A binder for this site on cyanobacterial thioredoxin had to satisfy two kinds of chemistry: strand backbone that needed hydrogen-bond partners, and a partly nonpolar surface, bordered by charges, around an exposed tryptophan. The starting minibinder, 94 residues long, met the first with a strand and the second with two helices. All structures and binding effects described here were computed, and none should be taken as an experimental finding.

Target sequence: MATKQQFSSFADLLTGSDLPVLVDFYAEWCGPCRLMAQTFAQIAPQVKGRVKLVKINTEAYPQLAAQYQVQALPTLVVFRDGAVMARVEGALSGDQILQWLQTQGL

Starting binder: GSSYLNILIINDDNDDDDDDDDEAEAEDADADFEGEDDASLEQYFYFYQNLYYQLLRQAAGASPDARARYAVRIARVYRRLQRIRARLNARRQQ

Here is the predicted structure of the unmutated complex.
Amino acid sequence: MATKQQFSSFADLLTGSDLPVLVDFYAEWCGPCRLMAQTFAQIAPQVKGRVKLVKINTEAYPQLAAQYQVQALPTLVVFRDGAVMARVEGALSGDQILQWLQTQGL
Amino acid sequence: GSSYLNILIINDDNDDDDDDDDEAEAEDADADFEGEDDASLEQYFYFYQNLYYQLLRQAAGASPDARARYAVRIARVYRRLQRIRARLNARRQQ
Repeated sequence: MATKQQFSSFADLLTGSDLPVLVDFYAEWCGPCRLMAQTFAQIAPQVKGRVKLVKINTEAYPQLAAQYQVQALPTLVVFRDGAVMARVEGALSGDQILQWLQTQGL
Repeated sequence: GSSYLNILIINDDNDDDDDDDDEAEAEDADADFEGEDDASLEQYFYFYQNLYYQLLRQAAGASPDARARYAVRIARVYRRLQRIRARLNARRQQ
């Protein structure tokens, strides 16, 4: 389940979030990104209230992909307090994401 | 502000609106990078260069239907790389 929300900047999204933000940088042409979209849906109930899940279309916002040095799709980036906390390239399973978040103290 | 980011938020909660909103394709198909400083142009260049090669790899393994989408994307990314390179070259002539 996904909703679009408006922000004046990505920094406002980050500073307005009380929770860490896990971002999936993706593109419509990207086959592994479709698997990641399913994985996000699977883990959403398990991370509700602990991590905010966000998807960013790199074709719509290439400036963000460039700013955060996204070099392959999909790329997951965890933000906390407005700063990059961790990142990983490639599609992960739901268990892999949950385990990865746990290693970050999330 | 006159411009906003429309960011897709994923939640398991169905009380949020717009569950019929799909990931919208960006309308800006031919960015020209006007007004970007050198650091930003270099960041864009490395992003699109990596994207170009990932597109080529995925197109090589794609079904015939998907290859048409890859071909359009590859051409668009290649054009953006050429524009970024031209702007960087113009700056180096200063």

Each variant was made by mutating the best binder so far, called the parent sequence, and was compared with it.

Changing aspartate 17 to alanine was expected to leave the complex about as strong. Neither residue kept steady contact with the target from this loop position. Binder Ile9 picked up target Phe7, but the parent sequence stayed.

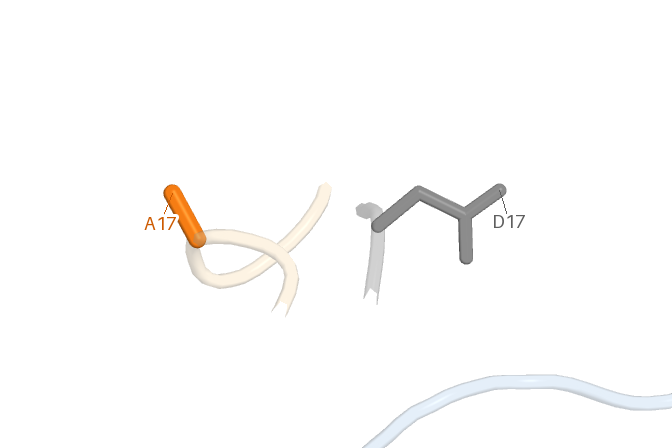
Aspartate 17 to alanine, with no target residue near enough to draw; close-ups show old side chains gray, new ones orange and target residues blue. The close-ups each come from a single predicted structure, whose polar contacts are dashed; a bond that most other predictions lack is treated as absent in the text.

With aspartate 12 to methionine, glutamine 58 to tyrosine and arginine 73 to lysine, binding was likely to be poorer. The binder's helical Gln58 and Arg73 had both rested against target Trp29, while loop residue Asp12 only grazed the target. The variant could not be placed reliably, so no single mutation could be blamed.

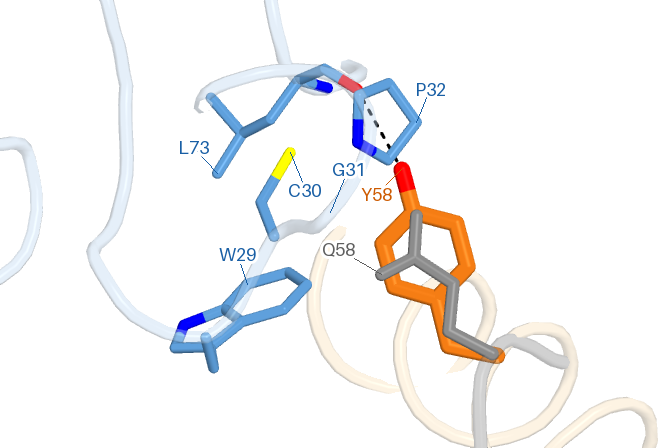
Glutamine 58 to tyrosine, near target Trp29, Cys30, Gly31 and Pro32.

Carrying leucine 5 to methionine, the binder was predicted to bind about the same. This strand position kept its backbone hydrogen bond to target Phe7 and its contacts with Ser9, Phe10 and Tyr61. The longer side chain also reached target Leu64, without evident benefit.

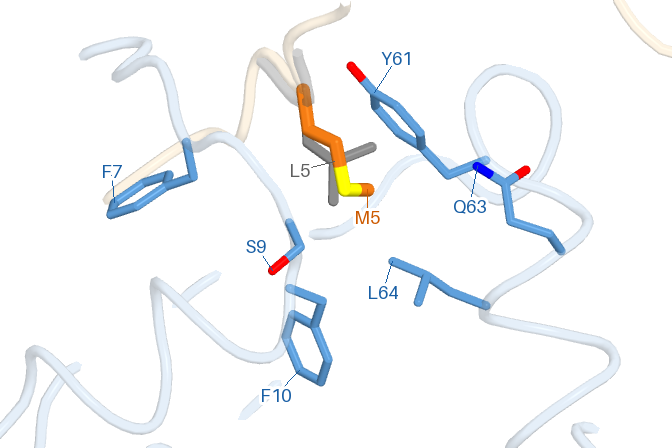
Leucine 5 to methionine, near target Phe7, Phe10, Tyr61 and Leu64.

Leucine 8 to isoleucine was predicted to make little difference. The strand residue gave up side-chain contacts with target Ala2, Thr3, Lys4 and Lys55 but kept its backbone bond to Lys55, and nearby binder residues gained contacts. The backbone pairing probably mattered more here.

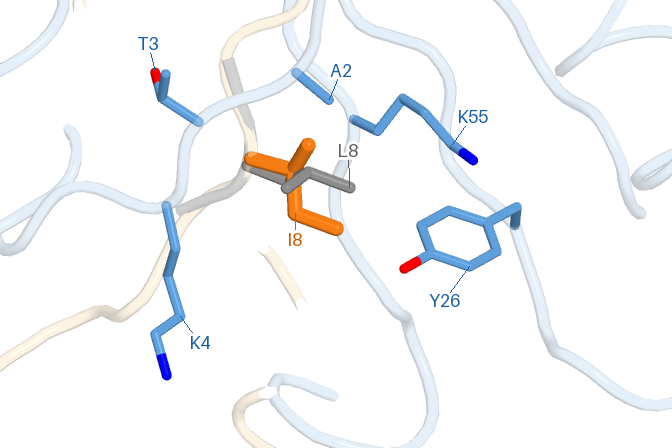
Leucine 8 to isoleucine, near target Ala2, Thr3, Lys4 and Lys55.

If leucine 8 to tryptophan, isoleucine 9 to tryptophan and leucine 55 to phenylalanine were combined, binding was likely to suffer. The binder's Leu8 and Ile9 had paired with target strands, and its Leu55 had touched target Trp29. No dependable pose emerged; the aromatic rings may have crowded these positions.

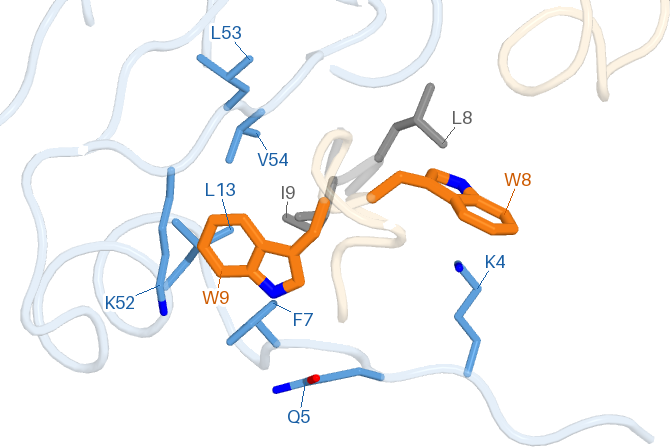
Leucine 8 and isoleucine 9 to tryptophan, near target Lys4, Gln5, Phe7 and Val54.

With glutamine 43 to lysine and tyrosine 70 to asparagine, the binder was predicted to bind worse, and its placement was uncertain. Gln43, on the first helix, had met target Ala66. Tyr70, on the second, had lain against target Trp29 and hydrogen-bonded to its backbone. A short asparagine would struggle to do both, although that mutation was not tested alone.

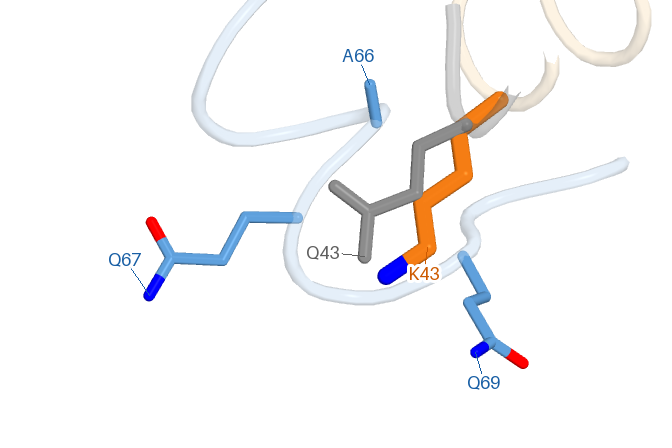
Glutamine 43 to lysine, near target Ala66, Gln67 and Gln69.

Tyrosine 44 to phenylalanine with leucine 51 to tryptophan was expected to weaken the complex. On the first helix, Tyr44 had covered target Pro62, Gln63 and Ala66, while Leu51 sat against target Trp29 and Leu73. Either the lost hydroxyl or the added bulk could have been responsible, and the pose was too doubtful to tell.

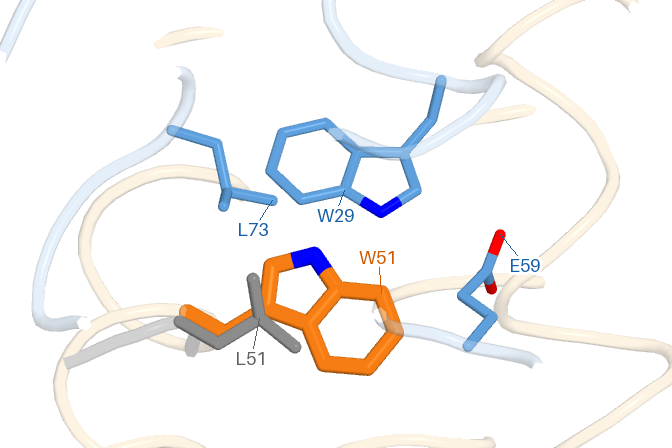
Leucine 51 to tryptophan, near target Trp29, Glu59 and Leu73.

With arginine 73 to tyrosine, binding was likely to be better. The binder lost this position's salt bridge to target Glu59 but kept its contact with Trp29. An aromatic ring probably suited the indole better than a flexible, charged chain, and an exposed salt bridge often contributes little. This variant became the parent sequence.

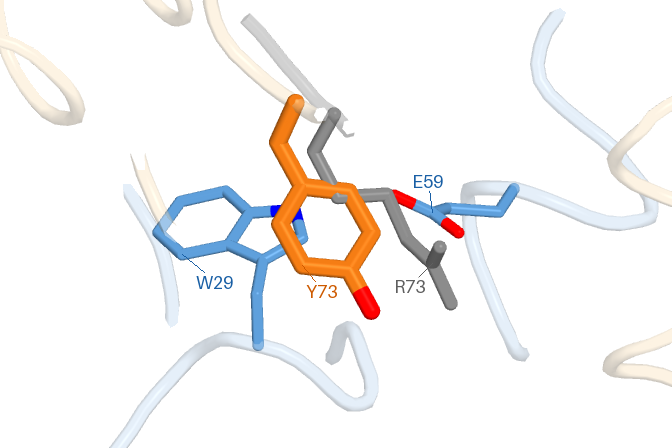
Arginine 73 to tyrosine, near target Trp29 and Glu59.

Given aspartate 12 to tryptophan and tyrosine 48 to methionine, the binder was modelled as binding far worse and had no trustworthy pose. Asp12 had only brushed target Met1 and Thr3, and helical Tyr48 had only brushed target Pro62. Such light contacts did not explain so large a loss.

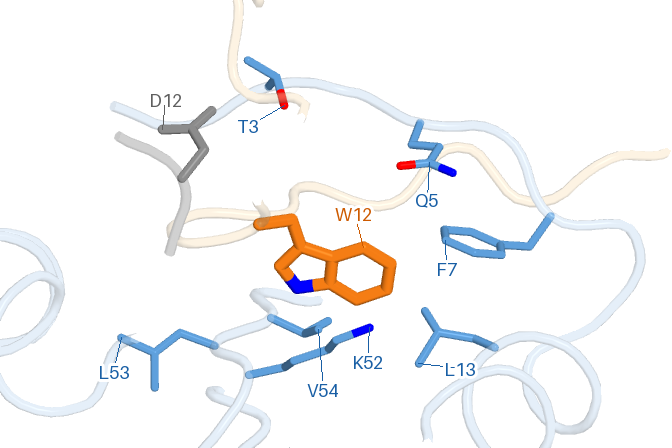
Aspartate 12 to tryptophan, near target Thr3, Gln5, Phe7 and Lys52.

Aspartate 16 to glutamate was expected to leave binding essentially unchanged. The longer loop side chain kept its charge and settled against target Met1, while binder Gln54 lost contact with target Ala72. The mutation was not retained.

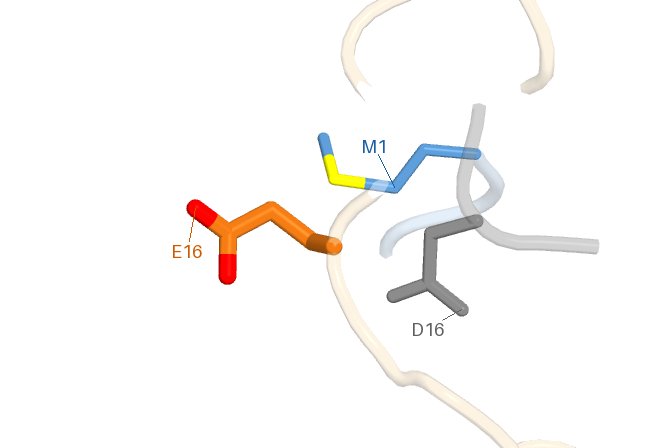
Aspartate 16 to glutamate, near target Met1.

When leucine 5 to methionine was paired with aspartate 22 to proline, binding was likely to be comparable. Binder Met5 again reached target Leu64. The loop lost a faint contact with target Lys4 at position 22, along with the salt bridge from binder Glu23 to that lysine, which suggested that neither was essential.

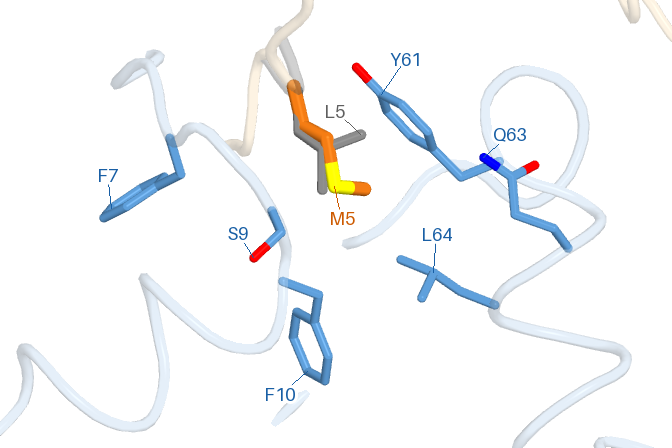
Leucine 5 to methionine, near target Ser9, Phe10, Tyr61 and Leu64.

With isoleucine 9 to valine and asparagine 14 to glycine, the binder was predicted to bind much as before. Valine, also β-branched and suited to a strand, preserved the backbone bond to target Thr3 and the contacts with Gln5, Phe7 and Lys52. Loop position 14 still skimmed target Met1. A salt bridge from binder Arg76 to target Glu59 disappeared at no apparent cost.

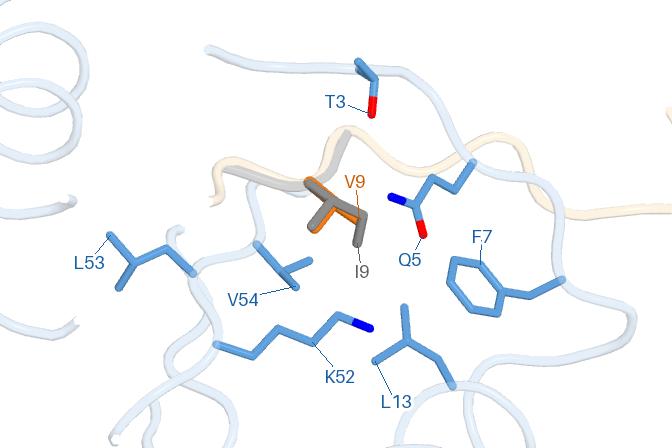
Isoleucine 9 to valine, near target Thr3, Gln5, Phe7 and Lys52.

Aspartate 12 to glutamate with leucine 55 to valine was predicted to weaken the complex. Binder Glu12 gained a salt bridge to target Lys52, and Val55 still touched target Trp29, so the contacts gave no clear cause. Valine's shorter reach and poorer fit in a helix were possible explanations.

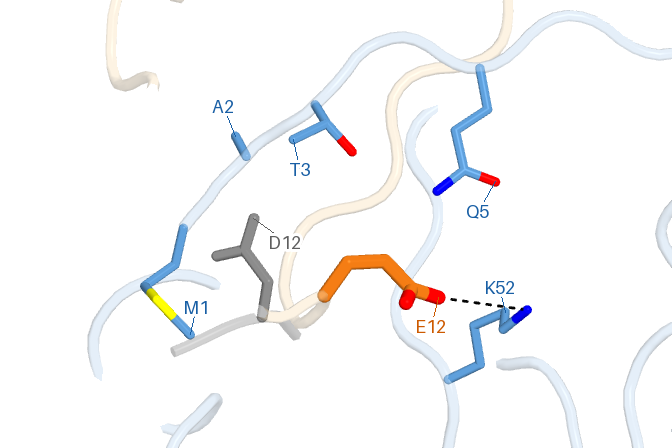
Aspartate 12 to glutamate, near target Met1, Thr3 and Lys52.

If isoleucine 10 to leucine and aspartate 17 to arginine were introduced, binding was likely to stay similar. Just past the binder's strand, Leu10 traded side-chain contacts with target Ala2 and Leu53 for Phe40, keeping the Lys55 contact and the backbone bond to Leu53. Binder position 17 remained away from the target, which probably made its charge reversal harmless.

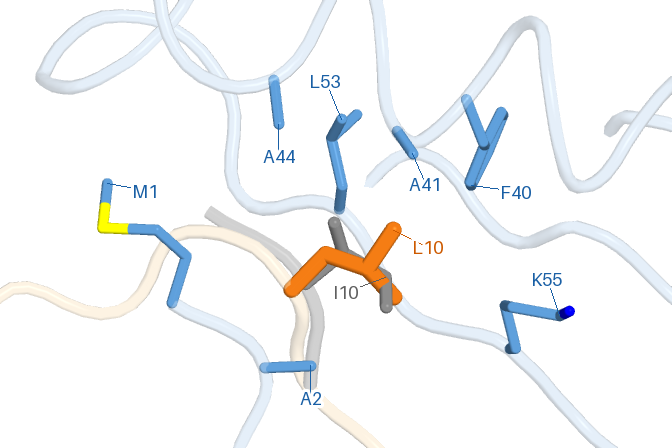
Isoleucine 10 to leucine, near target Ala2, Phe40, Leu53 and Lys55.

With glutamine 43 to arginine and leucine 51 to methionine, the binder was modelled as binding far better. Arg43 met target Ala66 as glutamine had. Met51 kept target Trp29 and Leu73 and added Ala72, which binder Gln54 released. A flexible, unbranched chain may have fitted this nonpolar patch better than leucine or tryptophan, but the two mutations were never separated. Both entered the parent sequence.

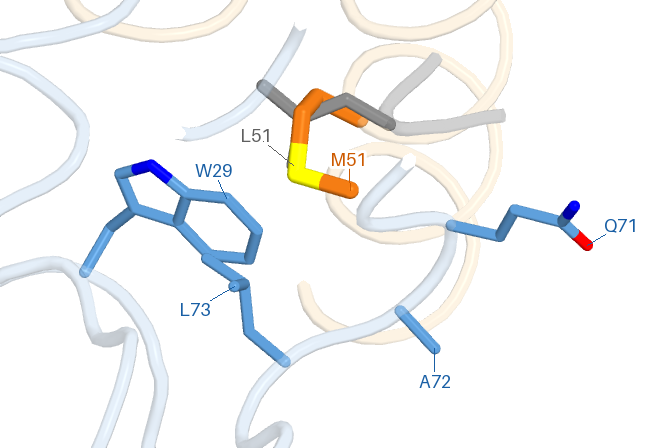
Leucine 51 to methionine, near target Trp29, Gln71, Ala72 and Leu73.

Leucine 5 to valine, aspartate 15 to threonine and arginine 43 to tyrosine were together expected to weaken the complex greatly. Binder Leu5 had reached target Phe10 and Tyr61, Arg43 had met target Ala66, and Asp15 had been peripheral. Valine may have been too short where leucine and methionine both served, but the pose was unreliable and the cause unresolved.

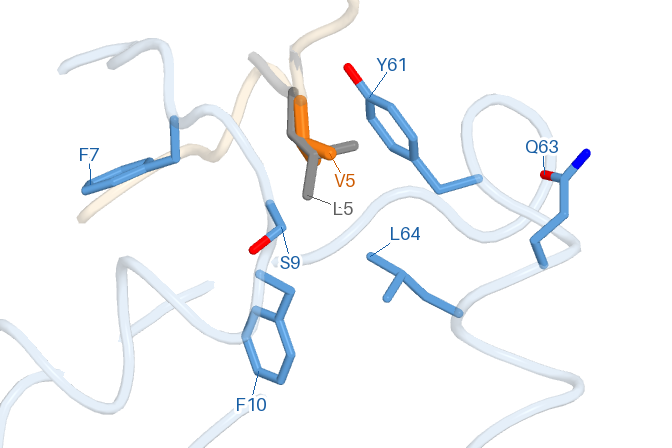
Leucine 5 to valine, near target Phe7, Phe10 and Tyr61.

With leucine 8 to isoleucine, asparagine 14 to glycine and glutamine 58 to glutamate, binding was likely to improve. Binder Ile8 kept only its backbone bond to target Lys55, and Gly14 stayed marginal. Glu58 kept target Trp29, reached Cys30 and hydrogen-bonded to the backbone of Gly31, a natural role for a carboxylate. The other two mutations had appeared in neutral variants, which pointed toward Glu58 without isolating it. All three were carried forward.

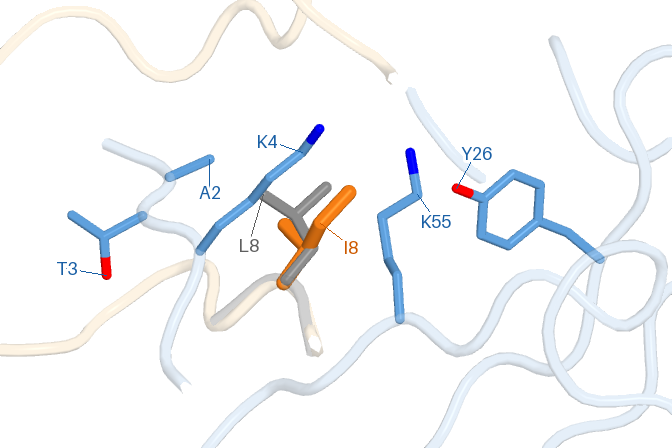
Leucine 8 to isoleucine, near target Thr3, Lys4, Tyr26 and Lys55.

After glutamate 58 to lysine, the binder was predicted to bind far worse and could no longer be positioned with confidence. Lysine's ammonium group cannot accept the hydrogen bond that glutamate had apparently taken from target Gly31. A positive charge was probably also unwelcome beside that backbone amide.

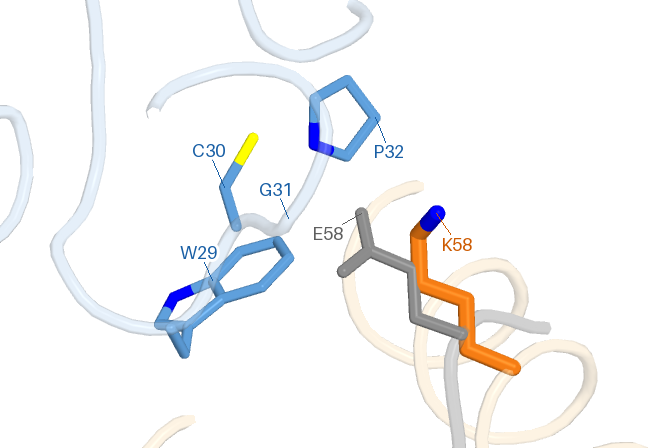
Glutamate 58 to lysine, near target Trp29, Cys30, Gly31 and Pro32.

Aspartate 16 to tryptophan, aspartate 28 to tyrosine and glutamate 58 to alanine were jointly expected to weaken the complex. The new loop aromatics found target Ala2 and Glu59, respectively. However, binder Ala58 made no lasting contact, and binder Tyr70 lost its hydrogen bond to target Trp29. Those losses probably outweighed the peripheral gains, and the parent sequence stayed.

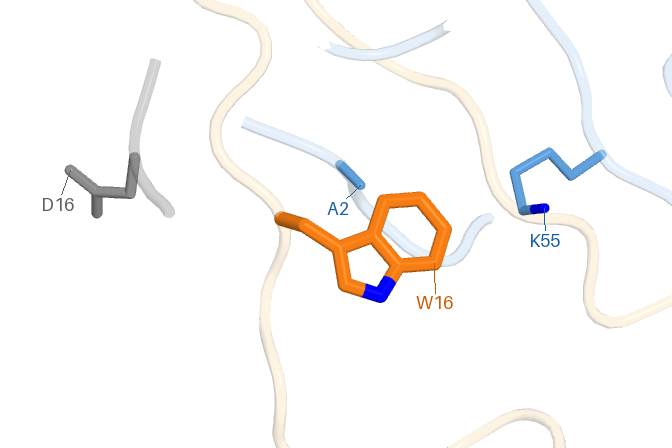
Aspartate 16 to tryptophan, near target Ala2 and Lys55.

The best design therefore carried Ile8, Gly14, Arg43, Met51, Glu58 and Tyr73. It was predicted to bind far better than the starting binder, with a confidently modelled interface.

Final binder: GSSYLNIIIINDDGDDDDDDDDEAEAEDADADFEGEDDASLERYFYFYQNMYYQLLREAAGASPDARARYAVYIARVYRRLQRIRARLNARRQQ

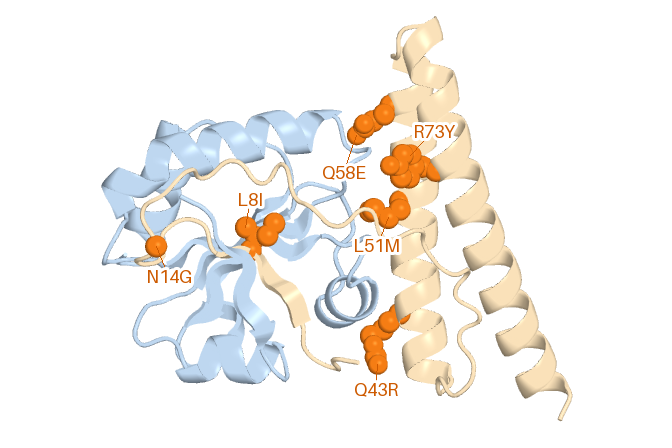
The whole final complex, with the target pale blue, the binder pale orange and side chains that differ from the start as orange spheres.

The predictions favored a binder that surrounded target Trp29 with nonpolar and aromatic side chains: Met51, Leu55, Tyr70 and Tyr73, with tyrosine preferred to arginine at 73. Beside that cluster, they favored glutamate at binder position 58 to accept a hydrogen bond from target Gly31, while binder Gln54 bonded to the backbone of target Leu73. Binder Arg43, Tyr44 and Phe47 covered the target helix from Pro62 to Ala66, although arginine's own contribution remained unknown.

Along binder positions 5 to 10, the predictions favored intact backbone pairing and medium-sized nonpolar side chains: leucine or methionine at 5, leucine or isoleucine at 8 and 10, and isoleucine or valine at 9. Added contacts from the acidic loop brought no predicted gain.

The clearest thing to avoid was lysine at binder position 58. The predictions also disfavored variants with tryptophan at 8, 9, 12 or 51, valine at 5, alanine or tyrosine at 58, or replacements for Asp12, Leu55 or Tyr70, but each of those warnings came from combined mutations.